User: Which surface of archaeal Ribonuclease P protein component 2 does this nanobody cover?

Target: MVKFKVKPTLKENWRYISFELLSETKISEKQIVSKILNSLLSFLGELGTSNANLWLIEYDSKTSSGIVRCSNKALTEVIASLAIITSIGGSPMTFRVLGVSGTIKKTKDKYLNRKRK

Starting nanobody: EVQLVESGGGLVQAGGSLRLFCAASGFTISPRSMAWLRQAPGKRREWVAYILRYDITFYADSVRDRFTISRDNAKNTVSLQMNSLKPEDTAIYFCAAVGTSAIPFIPGEENFDHWGQGTQVTVSS

Expert: It covers a largely hydrophobic patch, where helical residues such as Val33 and Leu37 meet a strand carrying Trp55 and Leu56. The target's Glu29, Lys30 and Glu46 add charge. Numbering is sequential along each chain, with no antibody scheme. All structures here are predicted, and every verdict on binding is computed from them rather than measured.

User: The binder's Tyr59, in CDR2, only grazes target Glu46. What does Tyr59Trp do?

Expert: Computed binding stays about level, so the starting design remains the current lead. Tryptophan also just brushes Glu46, and the larger ring apparently finds nothing more to hold.

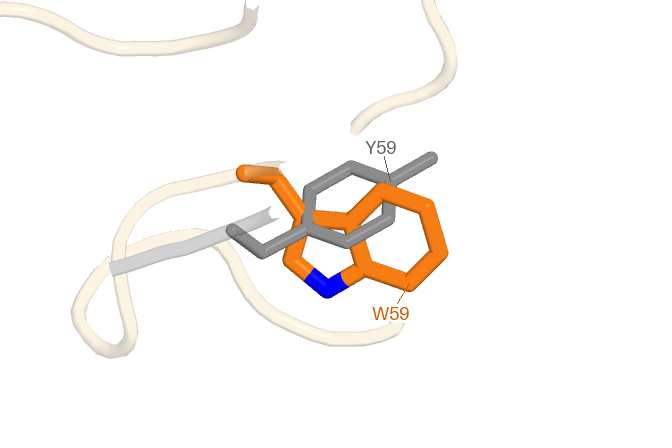
Tyr59Trp, with the old side chain gray and the new one orange; target residues, otherwise blue, are too distant to be drawn. The close-ups each come from a single predicted structure, whose polar contacts are dashed; the discussion ignores those that don't recur across predictions.

User: Phe105 in CDR3 contacts target Val33, Ile36, Leu37, Leu40, Leu54, Trp55 and Leu56, and shares a backbone hydrogen bond with Leu54. How does Phe105Val fare?

Expert: This candidate is expected to be a weaker binder. It cannot be placed reliably on the target, so its contacts are unknown. Valine is probably too short to fill the hydrophobic pocket between helix and strand.

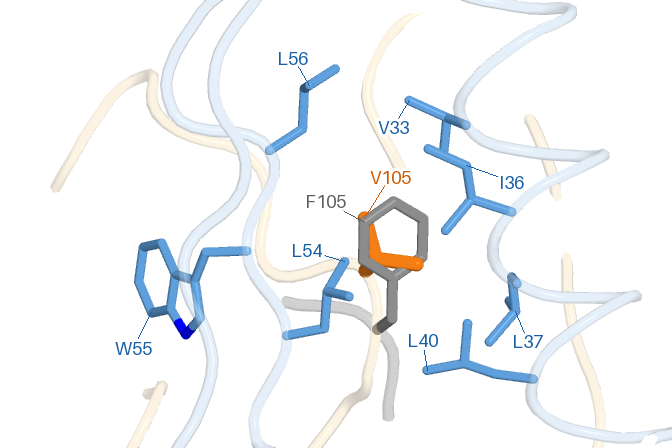
Phe105Val among target Val33, Ile36, Leu37, Leu40, Leu54, Trp55 and Leu56.

User: What about Val98Trp, where the CDR3 valine rests against target Trp55?

Expert: The modelled interaction gets weaker, and no dependable bound arrangement emerges. A bulky indole may not fit where the compact valine meets Trp55.

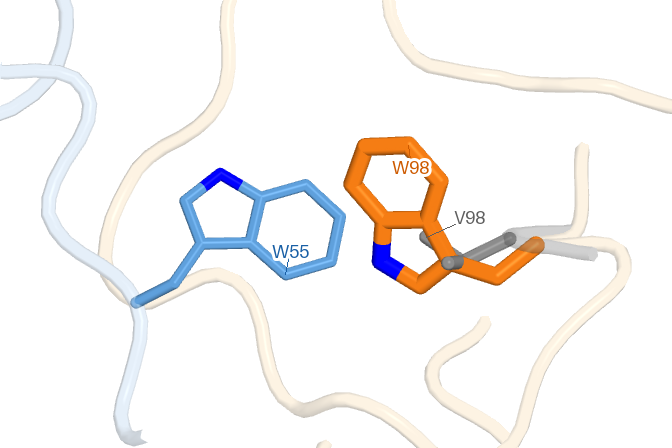
Val98Trp laid onto the earlier design's pose, beside target Trp55.

User: Pro107 in CDR3 has no consistent contact with the target. What happens with Pro107Asn?

Expert: Computed binding goes down sharply, and the nanobody's placement becomes uncertain. Direct contacts don't explain this. Proline restricts the backbone, so it may hold the loop in a shape that presents the neighbouring side chains to the target.

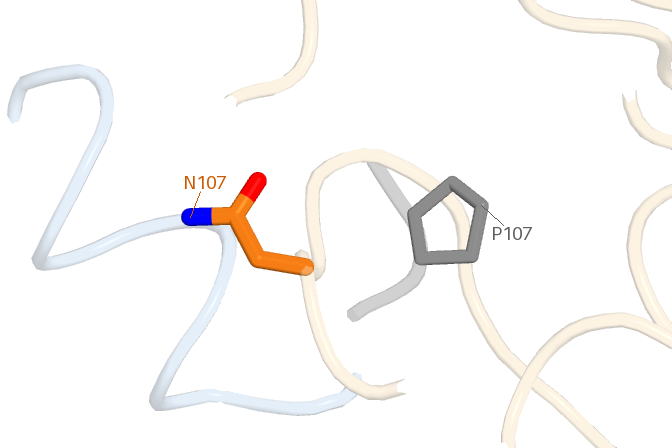
Pro107Asn overlaid on the earlier design's pose, with no target residue near enough to draw.

User: Ile56 in CDR2 leans on target Val33. How does Ile56Arg compare?

Expert: It is far less likely to bind, by the model, which finds no convincing way to seat it. A long, charged side chain is plausibly a poor partner for this nonpolar part of the helix, where it would have to shed water.

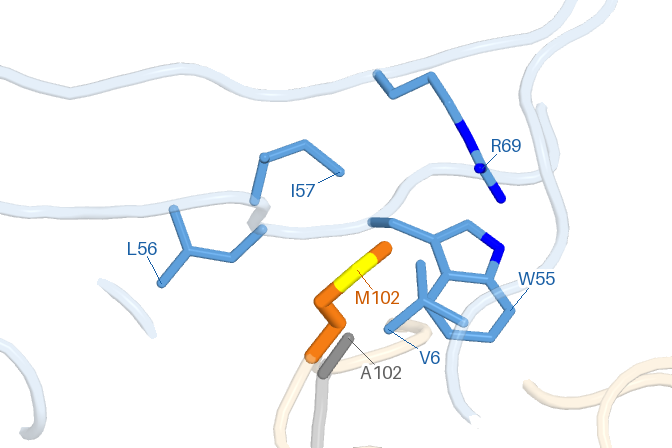
Ile56Arg laid onto the earlier design's pose, near target residues including Lys30, Val33, Ser34 and Leu37.

User: Ala102 in CDR3 touches target Trp55. What comes of Ala102Met?

Expert: It ranks about even with the current lead and is not kept. Methionine reaches target Ile57 as well as Trp55, and binder Ile56 picks up target Lys30. The flexible chain seems to be accommodated, but the added contacts bring no predicted benefit.

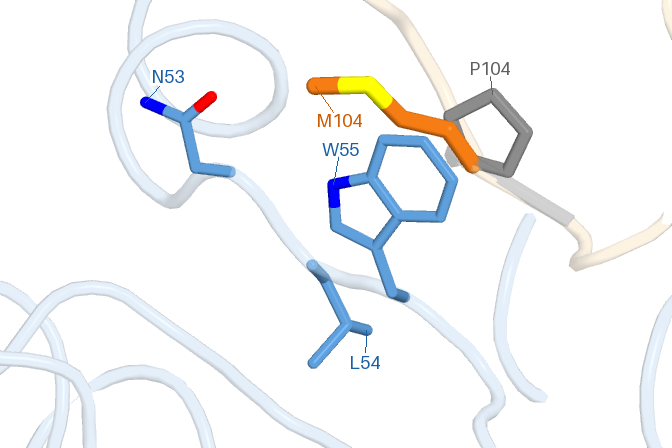
Ala102Met with target Val6, Trp55, Leu56, Ile57 and Arg69.

User: Pro104, in the same loop, also lies against target Trp55. And Pro104Met?

Expert: The modelled interaction is essentially unchanged. Methionine contacts target Asn53 and Trp55, while binder Asn111 loses its contact with Trp55, so gain and loss may cancel. Proline stays.

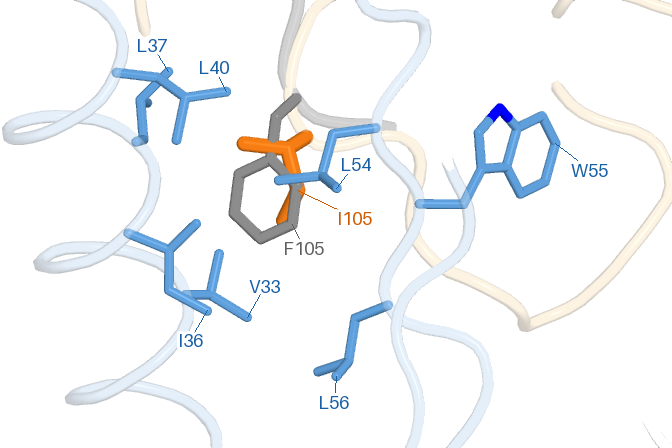
Pro104Met beside target Asn53, Leu54 and Trp55.

User: Back at binder Phe105, in its pocket between the target's helix and strand, what does Phe105Ile give?

Expert: It ranks lower, with no trustworthy picture of the complex. Isoleucine is hydrophobic and larger than valine, yet its branched shape probably cannot reproduce the reach of a flat ring.

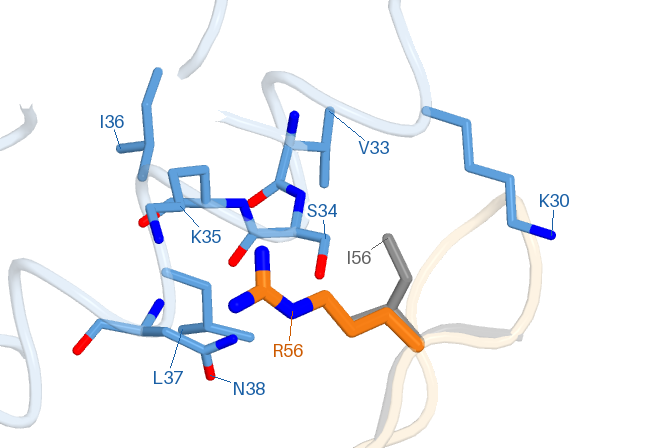
Phe105Ile among target residues including Val33, Leu37, Leu40 and Leu54.

User: Ile103 in CDR3 sits against target Val33 and Leu56, and its backbone hydrogen-bonds to that of Leu56. What about Ile103Trp?

Expert: A weaker binder is expected. The bound geometry is unresolved, but tryptophan's bulk could push the loop off the strand and strain that backbone pairing.

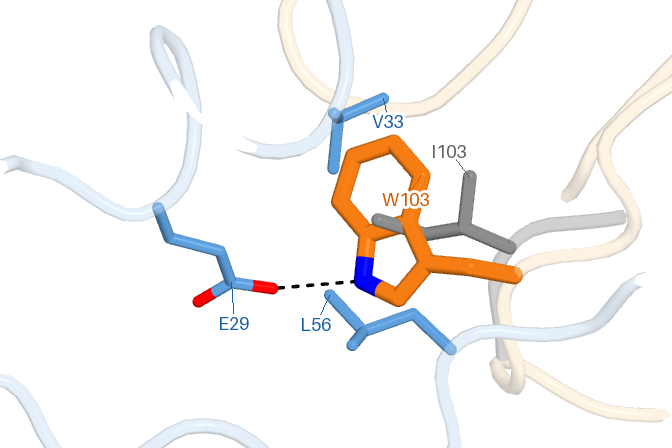
Ile103Trp with target Glu29, Val33 and Leu56.

User: Ala102Phe puts a ring where the binder's alanine meets target Trp55. How does it do?

Expert: Computed binding goes down, and the candidate has no reliable position on the target. Since methionine is tolerated here, the trouble is more likely the rigid ring than added size alone.

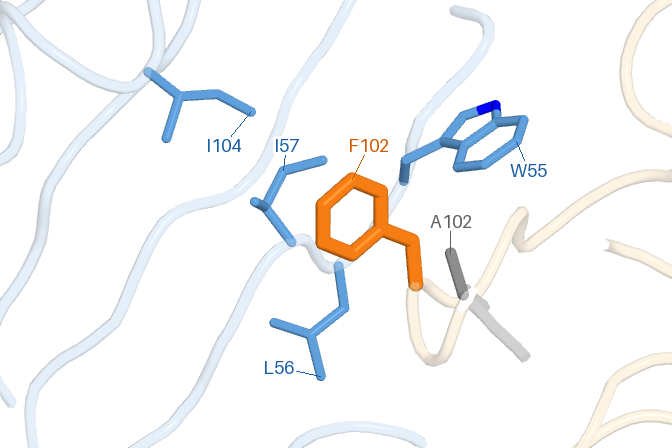
Ala102Phe with the target's Trp55, Leu56, Ile57 and Ile104.

User: And Phe105Trp, replacing the binder ring that lies among target Val33, Leu37, Leu54 and their neighbours?

Expert: The modelled interaction gets much weaker, leaving no credible pose to inspect. The double ring is probably too large. Taken with valine and isoleucine, this suggests a pocket closely matched to phenylalanine.

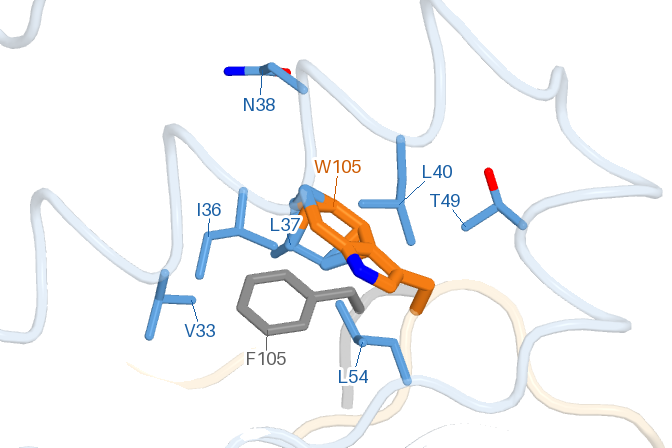
Phe105Trp amid target Val33, Ile36, Leu37, Asn38, Leu40, Thr49 and Leu54.

User: Gly108 in CDR3 makes no lasting contact with the target. What does Gly108Lys do?

Expert: This candidate is expected to be a stronger binder and becomes the current lead. The lysine only skims target Ser50 and Asn53, so contacts explain little. Its amine may suit that polar edge, or replacing glycine may steady the loop.

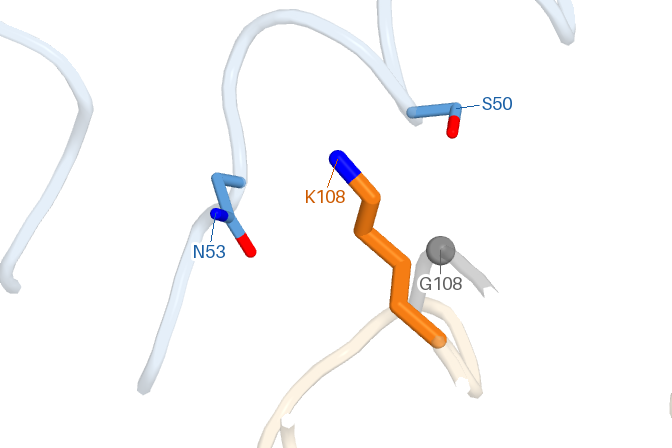
Gly108Lys near target Ser50 and Asn53.

User: With Lys108 in place, binder Ala102 touches target Trp55 and Ile57. How does Ala102Ile compare?

Expert: It ranks far lower, so alanine stays. Isoleucine keeps the Trp55 contact but loses Ile57, while binder Ile106 gains target Leu37. Those small shifts hardly account for the drop. Perhaps this spot accepts a small or pliable side chain, such as alanine or methionine, but not a stiff ring or a branch next to the backbone.

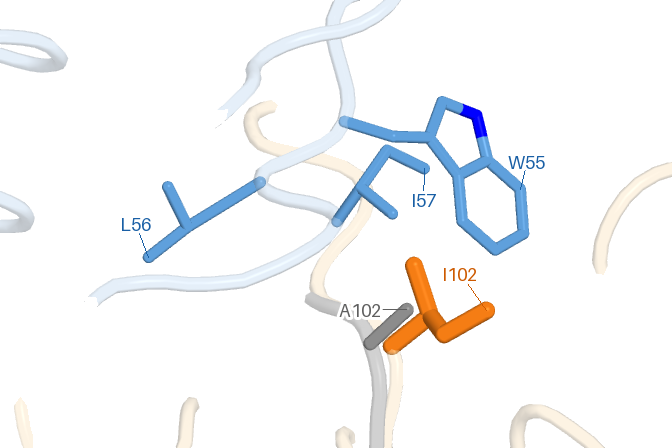
Ala102Ile beside target Trp55, Leu56 and Ile57.

User: Asn111 in CDR3 rests on target Trp55. What is the effect of Asn111Tyr?

Expert: Computed binding goes up, and the replacement joins Lys108 in the current lead. Tyrosine lies against Trp55 and hydrogen-bonds to target Asn53. Binder Lys108 now also forms hydrogen bonds to Asn53 and the backbone of target Ser50. The ring probably offers Trp55 a better nonpolar partner than the amide does.

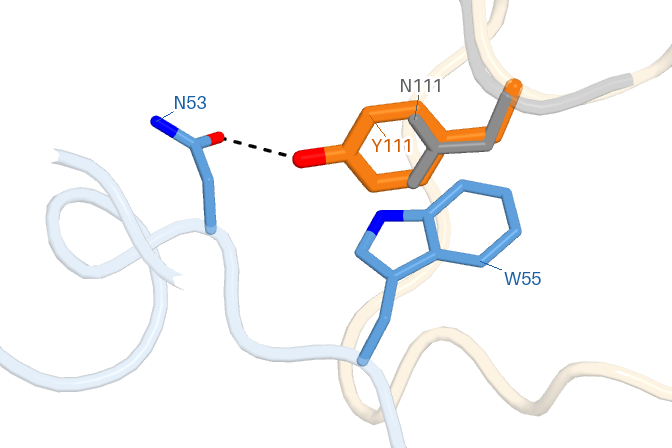
Asn111Tyr with target Asn53 and Trp55.

User: Arg53 in CDR2 forms a salt bridge with target Glu29. What follows from Arg53Tyr?

Expert: By the model, this candidate is much less likely to bind. The new tyrosine hardly reaches Glu29, and binder Tyr54 loses both its hydrogen bond and its packing with that glutamate. A new salt bridge from binder Asp55 to target Lys30 does not compensate. Arginine, which is retained, seems to supply the complementary charge and help position its neighbour.

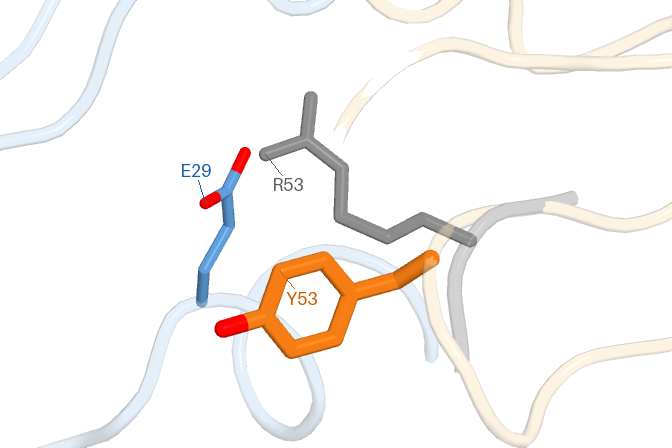
Arg53Tyr next to target Glu29.

User: Binder Tyr111 hydrogen-bonds to target Asn53 and lies against Trp55. What about Tyr111Trp?

Expert: There is little change in computed binding, and tyrosine stays. Tryptophan gives up the hydrogen bond but contacts target Trp14, Asn53 and Trp55, so nonpolar contact may be enough here.

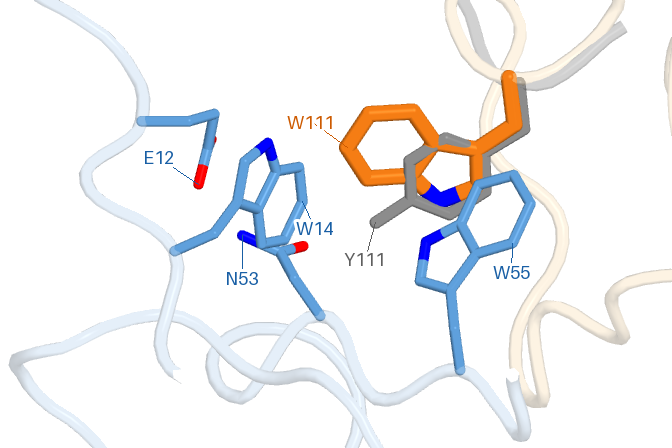
Tyr111Trp with target Glu12, Trp14, Asn53 and Trp55.

User: And Tyr111Val, putting a small side chain at that same contact with target Asn53 and Trp55?

Expert: It ranks alongside the current lead without displacing it. Valine touches only Trp55. Because tyrosine, tryptophan and valine fare alike, their edge over asparagine probably comes from hydrophobic contact with Trp55, with neither a ring nor the hydrogen bond required.

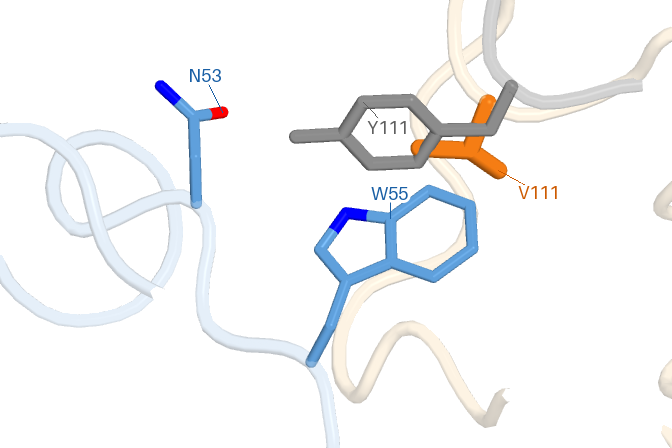
Tyr111Val beside target Asn53 and Trp55.

User: Ile106 in CDR3 lies against Thr49 and Ser50 on a target helix. How does Ile106Tyr fare?

Expert: The modelled interaction gets stronger, making this the current lead. Tyrosine keeps both contacts and extends to target Glu46, which it touches and hydrogen-bonds to. Elsewhere, binder Ile56 gains target Ser34, binder Phe105 regains target Leu40, and binder Phe58 shifts from target Leu37 to Leu41. A longer side chain with a hydroxyl tip likely suits this polar stretch, though the other shifts may contribute.

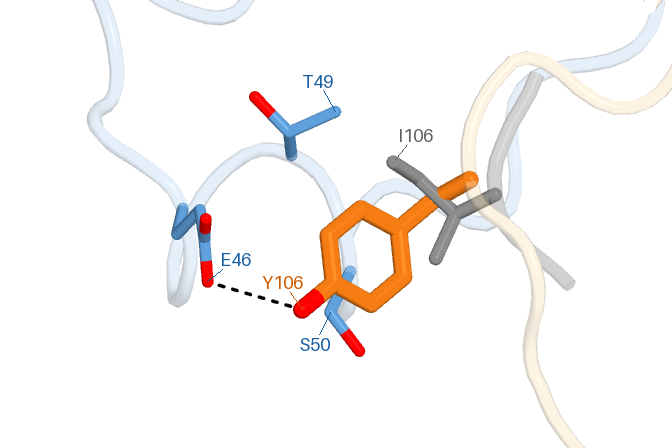
Ile106Tyr with target Glu46, Thr49 and Ser50.

User: Which candidate ranks highest overall?

Expert: The one carrying Ile106Tyr/Gly108Lys/Asn111Tyr. It is expected to be a far stronger binder than the starting design, and its interface is predicted with confidence.

Its sequence: EVQLVESGGGLVQAGGSLRLFCAASGFTISPRSMAWLRQAPGKRREWVAYILRYDITFYADSVRDRFTISRDNAKNTVSLQMNSLKPEDTAIYFCAAVGTSAIPFYPKEEYFDHWGQGTQVTVSS

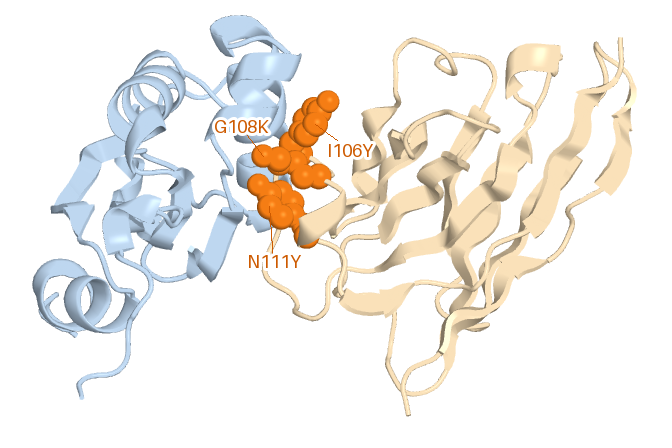
The whole final complex, with the target pale blue, the binder pale orange and the side chains changed by Ile106Tyr/Gly108Lys/Asn111Tyr as orange spheres.

User: So what does this target want from a binder?

Expert: The predictions favor a CDR3 that pairs its backbone with target Leu54 and Leu56 and fits the hydrophobic patch closely, with phenylalanine at binder position 105 and isoleucine at 103. Around target Trp55, they favor compact Val98, a small or flexible residue at 102 and a side chain with nonpolar surface at 111. At the polar edge, binder Tyr106 reaches target Glu46, and binder Lys108 meets target Ser50 and Asn53. In CDR2, the preference is for Arg53 opposite target Glu29 and nonpolar Ile56 against target Val33.

They argue against shrinking or enlarging the binder's Phe105, placing tryptophan at 98 or 103, putting phenylalanine or isoleucine at 102, introducing arginine at 56, and giving up Arg53 or Pro107, even though that proline makes no steady contact. Binder positions 59 and 104 each tolerate the one replacement tried, without a predicted gain.